# Designing an antibody Fv against XisI

The target is XisI, a bacterial protein, and the sequence used here may cover just one domain of it.

Target sequence: MEGMNYPELVKTVLARHTEYHASKGTEKELIFDCERNSYLVVHVGWENNERAYGTIIHVDIRDGKIWIQRDFTEEGVASELVDLGVPKTDIVLGFKPPYMRQFTDFASV

Starting Fv: VH: QITLKESGPTLVKPTQTLTLTCTVSGFSLTSAHVNWIRQPPGKALEWLGVIIYWGYARYNAAFMSRLTITKDNSKNQVVLTMNNMDPVDTATYYCARDERIRTDRYFVYWGQGTLVTVSS VL: DIQMTQSPSSLSASVGDRVTITCKASQDITKDLAWYQQKPGKAPKLLIYDASNRATGVPDRFSGSGYGTDFTFTISSLQPEDIATYFCQQRFGGSATFGQGTKLEIK

Computed backbone of the complex, before any changes:
Amino acid sequence: MEGMNYPELVKTVLARHTEYHASKGTEKELIFDCERNSYLVVHVGWENNERAYGTIIHVDIRDGKIWIQRDFTEEGVASELVDLGVPKTDIVLGFKPPYMRQFTDFASV
Amino acid sequence: QITLKESGPTLVKPTQTLTLTCTVSGFSLTSAHVNWIRQPPGKALEWLGVIIYWGYARYNAAFMSRLTITKDNSKNQVVLTMNNMDPVDTATYYCARDERIRTDRYFVYWGQGTLVTVSS
Amino acid sequence: DIQMTQSPSSLSASVGDRVTITCKASQDITKDLAWYQQKPGKAPKLLIYDASNRATGVPDRFSGSGYGTDFTFTISSLQPEDIATYFCQQRFGGSATFGQGTKLEIK
């Protein structure tokens, strides 16, 4: 919304998701590309001699909107952003096929 | 039973700092958002701000320079601090718990309110 | 900030009358609008959420409609206990904004 700092809100939400315990041998890493406005939480490590690696959250900010490209959280990154005051029309569920976005309360583009 | 109750001074002098406490019962402050809303006599309600369940506080831009909302989860208390009070800040102050219905939140549970008068 | 313009500011009606109150938002707020009832000396009570849904325990005579910028609240048959101030509220975009209220009185 007017006067809101979307990069800082996104960083705040993503940082919360690294505060709780990961399994032994793994961690959650924050990757913030502030120049390109891409923000990630990545699960990294080893479990039982298998590589534990994958993006848990991927958010891009483009054209004044917050694009949630991936969200494997139980809480839902979109809901957390709304709680911080982001209007639903500034959030795009990028992980949904474009035709499905019209059936949400969020923006299609 | 969910309840909220505002307490604090009912008379404050201009320039002083107002501190109001909202004491909650029937729910945990770690599972709900608590808002502060005021109503000047005979006027519209004004939303002041919210503290969300994990402790982030957000404010109405018109008041944010002089507002602070904090909480103590173990004491079931949410505290409003408002600096530099003026007679125009005379109002009934409410705390309210919102409820999420789908993606939106509405004020369902309200305290009874406390009238704060700001005068010399 | 999103302004809510409510009309009329006051209204006098008889028991049994149909009462209609409107709110206009200064920008598109989709369906993110609530209606509250406030009796003197009391905290507001939520009646309608998401423009058209009655809150738990609210009688059928209360209804709401609208989408975007123009919203309507209706009491289909006014009862004596409905004397109150009614107001709308939006929370689209994070800041709650309230209409100035409509004071409803019995003739």

The site on the target combines a helical surface, including T12, R16, D83 and L84, with loops bearing G85, P87, K88, T89, D105 and F106. Binder residues carry the prefix VH or VL, and numbering runs sequentially along each chain rather than by an antibody scheme. All structures and binding effects described here are computed predictions, not measurements.

Each step modifies the best design so far and is compared with it.

## Step 1

Would you expect VH D104S with VL G93S to destabilise the complex? No, the complex is predicted to be stabilised, and both changes are carried forward.

VH D104, in CDR-H3, forms a salt bridge with target K88 but sits near the like charge of target D105. Serine holds K88 through a hydrogen bond, plausibly without that repulsion. In CDR-L3, VL G93 grazes the target, whereas serine makes no lasting contact. Elsewhere, VH T103 settles against target K88, VL K31 no longer crowds that lysine's charge, and VH H33 loses its hydrogen bond to target D83. Neither change can take the credit alone.

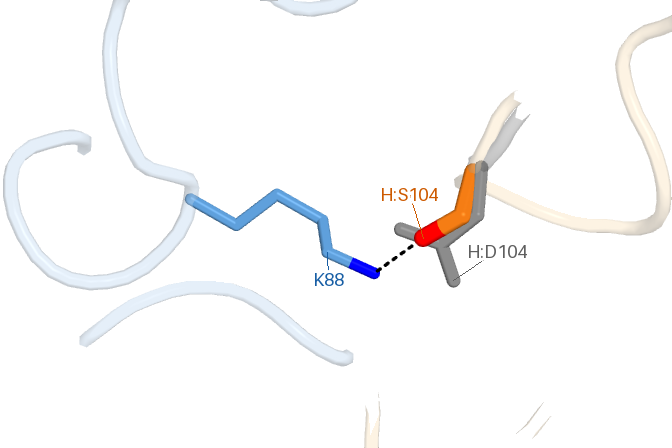
VH D104S beside target K88, with the old side chain gray, the new one orange and the target blue. Here and below, any dashes link polar atoms that lie close in one sampled model; the text counts only contacts that most of the models share.

## Step 2

Gain, loss or no change from VH S104W? A large predicted loss, so serine stays.

The serine hydrogen-bonds to target K88. With tryptophan, the binder cannot be placed reliably, so its new contacts are unknown. A bulky ring probably fits poorly among these charged residues.

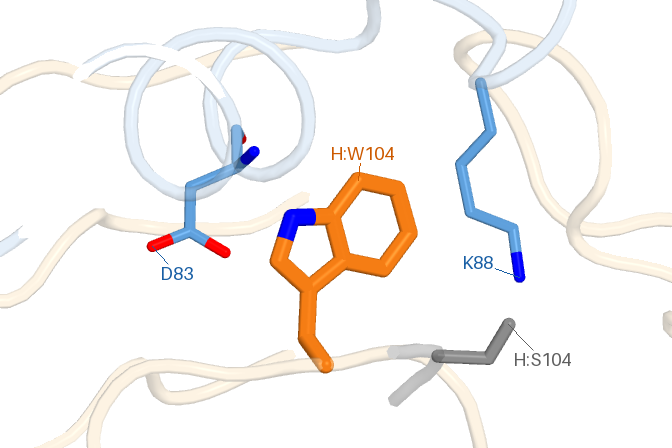
VH S104W laid onto the earlier design's pose, with target D83 and K88.

## Step 3

Does VH R102S with VL S93G weaken or strengthen the binder's grip? The pair is predicted to weaken it and is set aside.

VH R102, in CDR-H3, forms a salt bridge with target D105, while the shorter, neutral serine finds no steady partner. Restoring VL G93 brings only glancing contact with target G85, V86 and P87. The missing charge pair is the likelier cause, though this step does not separate the changes.

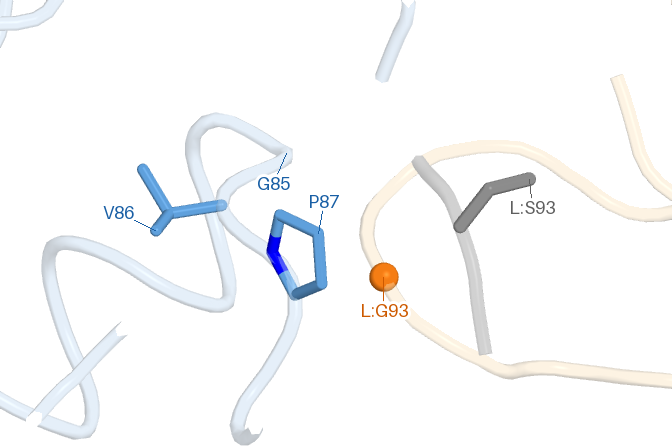
VL S93G with target G85, V86 and P87.

## Step 4

Will VH W54Y let the binder engage the target more strongly? No, much less strongly in the prediction, and tryptophan is retained.

From CDR-H2, VH W54 lies across target T12, R16 and L84. Tyrosine keeps only the contact with R16, and VL K31 again approaches the like charge of target K88. A single ring seems too small to cover this helical patch.

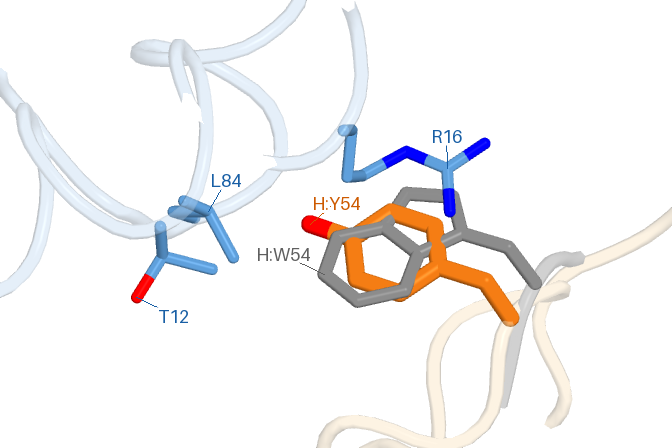
VH W54Y with target T12, R16 and L84.

## Step 5

Would you expect VH R102G to destabilise the complex? Yes, the modelled complex is less stable, so the change is dropped.

Glycine gives up the salt bridge to target D105. Neighbouring VH T103 also loses its hydrogen bond to D105, and its hold on target K88 shrinks to a backbone hydrogen bond. VH H33 regains its bond to target D83, apparently without making up the difference. The arginine may both supply a charge and help position the loop.

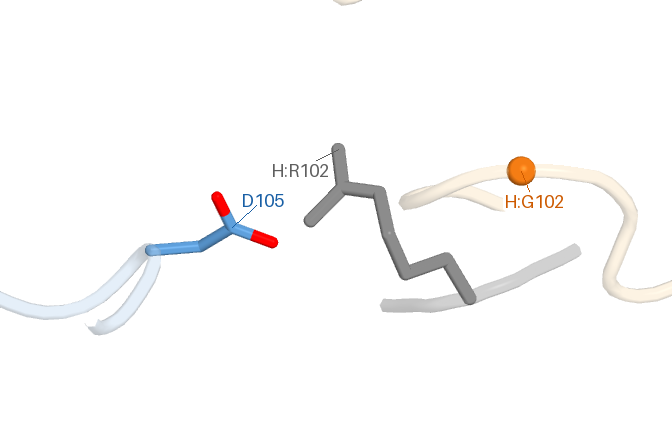
VH R102G with target D105.

## Step 6

Gain, loss or no change from VH R58Y with VL D32W? A large computed loss, and neither change is kept.

VH R58, in CDR-H2, hydrogen-bonds to the backbone of target D83 and rests against target L84 and G85. VL D32, in CDR-L1, pairs with target K88. The variant has no dependable pose. Trading both charged contacts for aromatic rings could explain the loss, but each one's share is unknown.

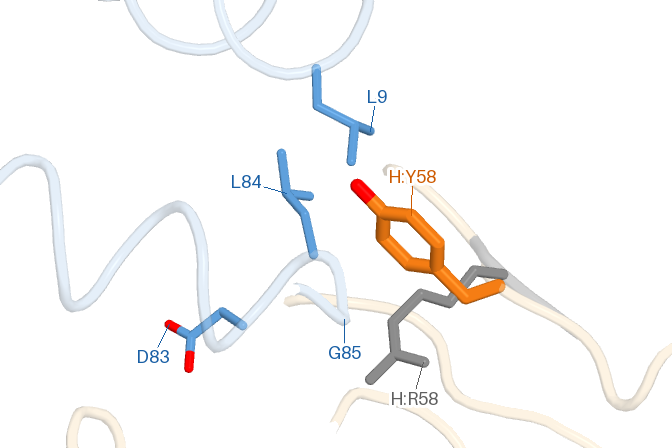
VH R58Y laid onto the earlier design's pose, with target L9, D83, L84 and G85.

## Step 7

Does VH R58H weaken or strengthen the grip? It weakens the predicted grip, so arginine remains.

Histidine still lies against target L84 and G85 but lacks the hydrogen bond to the backbone of target D83. VH T103 also stops resting on target K88. Covering the surface seems insufficient here without arginine's reach to a backbone carbonyl.

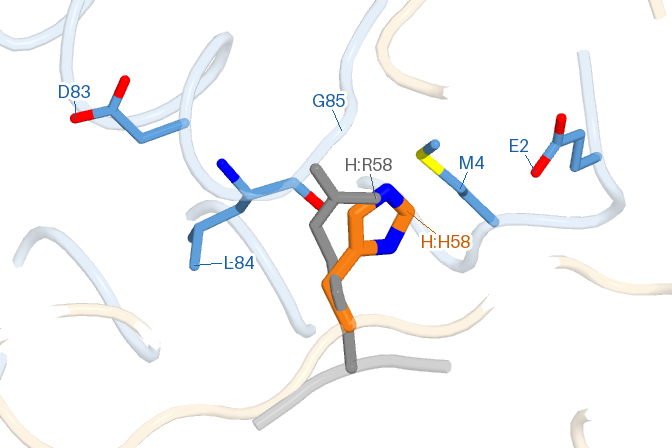
VH R58H with target E2, M4, D83, L84 and G85.

## Step 8

Will VH S104E with VH R105K let the binder engage more strongly? No, it is expected to engage far less strongly, and both changes are discarded.

Beforehand, VH S104 hydrogen-bonds to target K88, and VH R105 lies against target D83 in a salt bridge. Afterwards the binding geometry is uncertain. Glutamate may revive the repulsion near target D105, and lysine may not reproduce arginine's broad contact with a carboxylate. Either or both could be responsible.

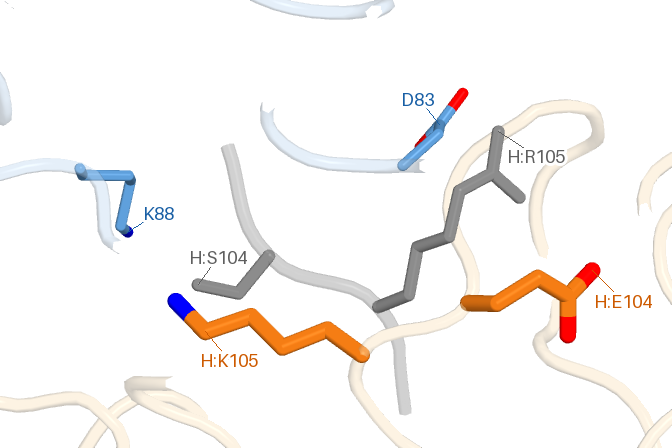
VH S104E and VH R105K laid onto the earlier design's pose, with target D83 and K88.

## Step 9

Would you expect VH R102G with VH V108I to destabilise the complex? Yes, predicted stability falls, and the best design so far stands.

The salt bridge to target D105 disappears again, and VH S104 loses its hydrogen bond to target K88. New hydrogen bonds from VH H33, VH T103 and VL G94 do not appear to compensate. Neither valine nor isoleucine at VH 108, in CDR-H3, steadily touches the target. Since VH R102G alone also loses ground, it is the probable cause.

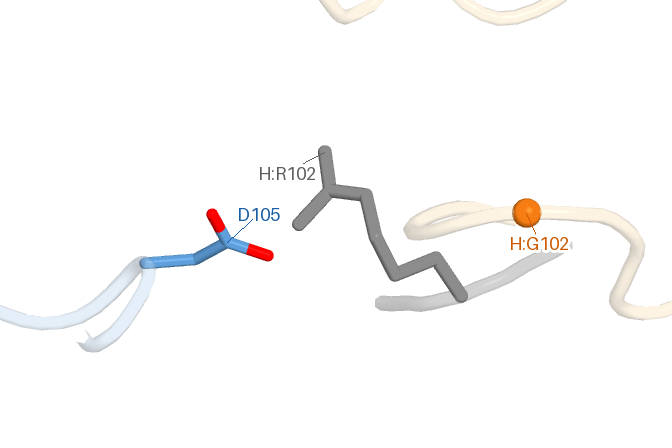
VH R102G with target D105.

## Step 10

Gain, loss or no change from VL D32Y? A large predicted loss, so aspartate stays.

Tyrosine cannot replace the salt bridge between VL D32 and target K88, and no trustworthy pose emerges. This single change suggests that a small acid matters here, although lost charge and added bulk cannot be told apart.

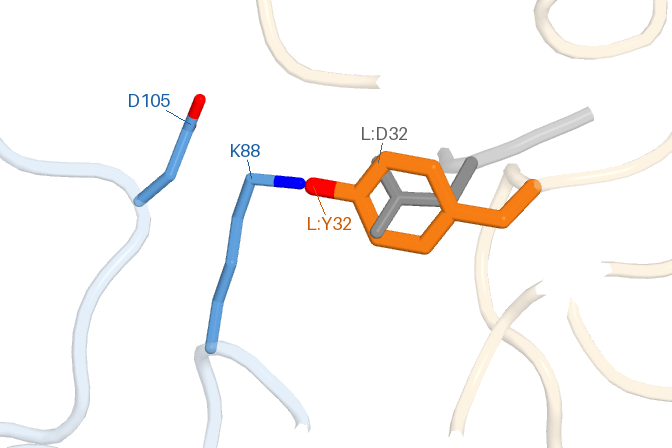
VL D32Y with target K88 and D105.

## Step 11

Does VH I52K with VL G94N weaken or strengthen the grip? The pair greatly weakens the modelled grip and is not kept.

VH I52, in CDR-H2, only brushes target D83 and L84, as VL G94, in CDR-L3, does target G85. These light contacts do not explain so large an effect, and the variant's placement is unresolved. There may be little room for a new charge or an added side chain.

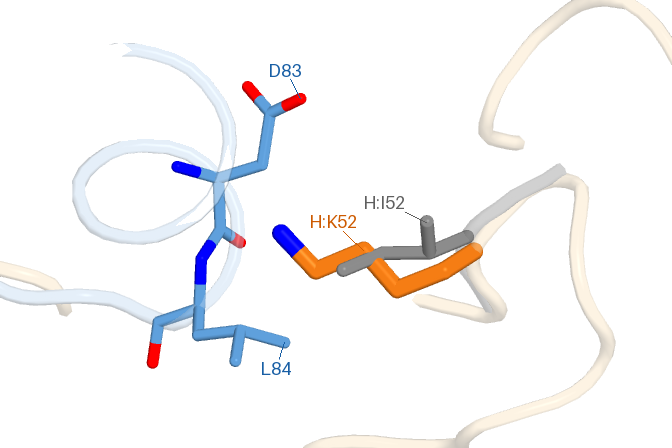
VH I52K laid onto the earlier design's pose, with target D83 and L84.

## Step 12

Will VH H33N let the binder engage the target more strongly? Yes, more strongly by prediction, and the change is carried forward.

VH H33, in CDR-H1, presses against target D83, whereas asparagine hardly reaches it. VL G94 gains a backbone-to-backbone hydrogen bond with target G85, while VH Y53 loses its hydrogen bond to target R16. The smaller residue may let the Fv seat differently, but the contacts offer no clear explanation.

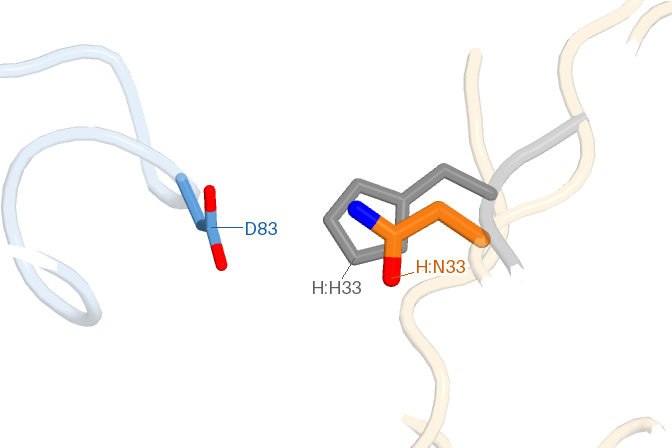
VH H33N with target D83.

## Step 13

Would you expect VH R58K with VL G94A to destabilise the complex? Yes, it is predicted to be destabilised, so both changes are left behind.

VH R58 now hydrogen-bonds to the backbone of target D83 and L84. Lysine keeps the charge and the contact with L84 but makes neither bond. Alanine at VL 94 leans on target G85 in place of glycine's backbone hydrogen bond. Either loss could account for the result.

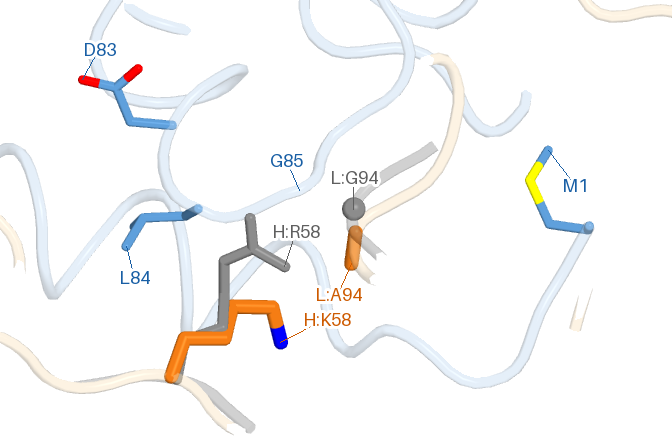
VH R58K and VL G94A with target M1, D83, L84 and G85.

## Step 14

Gain, loss or no change from VH W54Q with VH R58G? A large computed loss, and the pair is rejected.

These changes remove the ring covering target T12, R16 and L84, along with the arginine's bonds to the target backbone. No reliable arrangement is found for the variant. Losing both probably strips CDR-H2 of much of its hold, in keeping with steps 4 and 7.

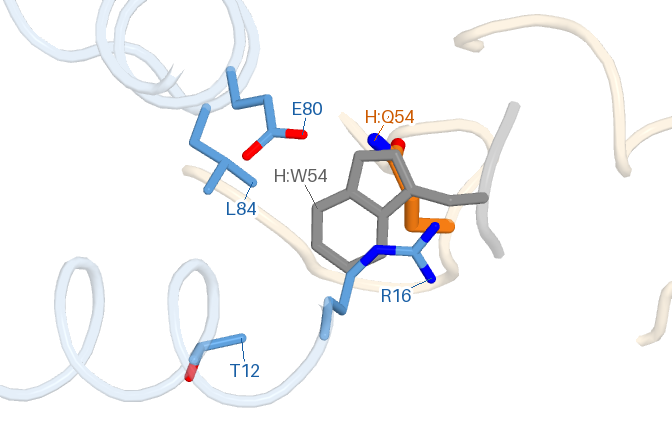
VH W54Q with target T12, R16, E80 and L84.

## Step 15

Does VH T103S with VL G94A weaken or strengthen the grip? The pair weakens the predicted grip, and neither change is adopted.

Serine preserves threonine's hydrogen bonds to target K88 and D105 but, lacking the methyl group, loses contact with target F106. Alanine again swaps the backbone hydrogen bond to target G85 for simple contact, and VL K31 comes near the like charge of target K88. The cost cannot be assigned to one change.

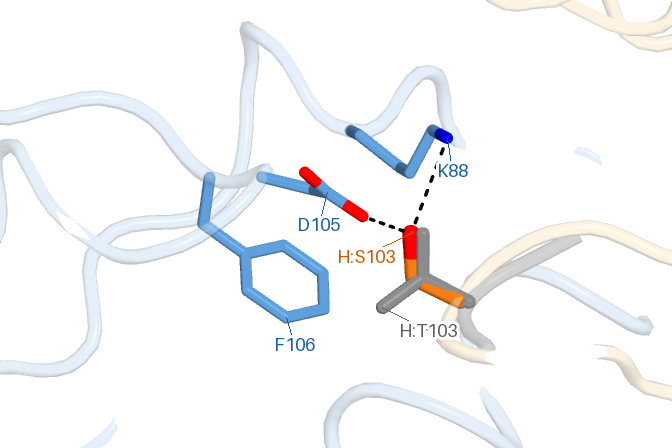
VH T103S with target K88, D105 and F106.

## Which design comes out on top?

The best is the design from step 12, carrying VH H33N, VH D104S and VL G93S. It is predicted to be far better than the start, and its interface is modelled with confidence.

Final Fv: VH: QITLKESGPTLVKPTQTLTLTCTVSGFSLTSANVNWIRQPPGKALEWLGVIIYWGYARYNAAFMSRLTITKDNSKNQVVLTMNNMDPVDTATYYCARDERIRTSRYFVYWGQGTLVTVSS VL: DIQMTQSPSSLSASVGDRVTITCKASQDITKDLAWYQQKPGKAPKLLIYDASNRATGVPDRFSGSGYGTDFTFTISSLQPEDIATYFCQQRFSGSATFGQGTKLEIK

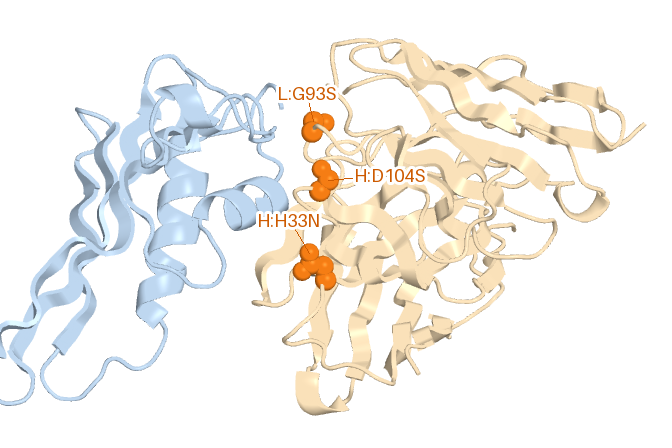
The final complex, with the target pale blue, the binder pale orange and the side chains that differ from the start as orange spheres.

## What does this target want from a binder?

The predictions favor matched charges: VH R100 and VH R105 at target D83, VH R102 and VL K31 at target D105, and VL D32 at target K88. Single changes support VH R102 and VL D32 most directly. On the helical surface, they favor tryptophan's broad ring at VH 54 and arginine's long hydrogen-bonding reach at VH 58.

Around these anchors, compact residues fare best. Asparagine is favored over histidine at VH 33, and serine over tryptophan at VH 104. Threonine at VH 103 and glycine at VL 94 also appear useful, though that evidence comes from paired changes.

The predictions argue against bulky aromatics at VH 104 or VL 32, a smaller ring at VH 54, and replacing the arginine at VH 58 or VH 102. More tentatively, they disfavor an acid at VH 104, where pairing with target K88 can also mean approaching target D105.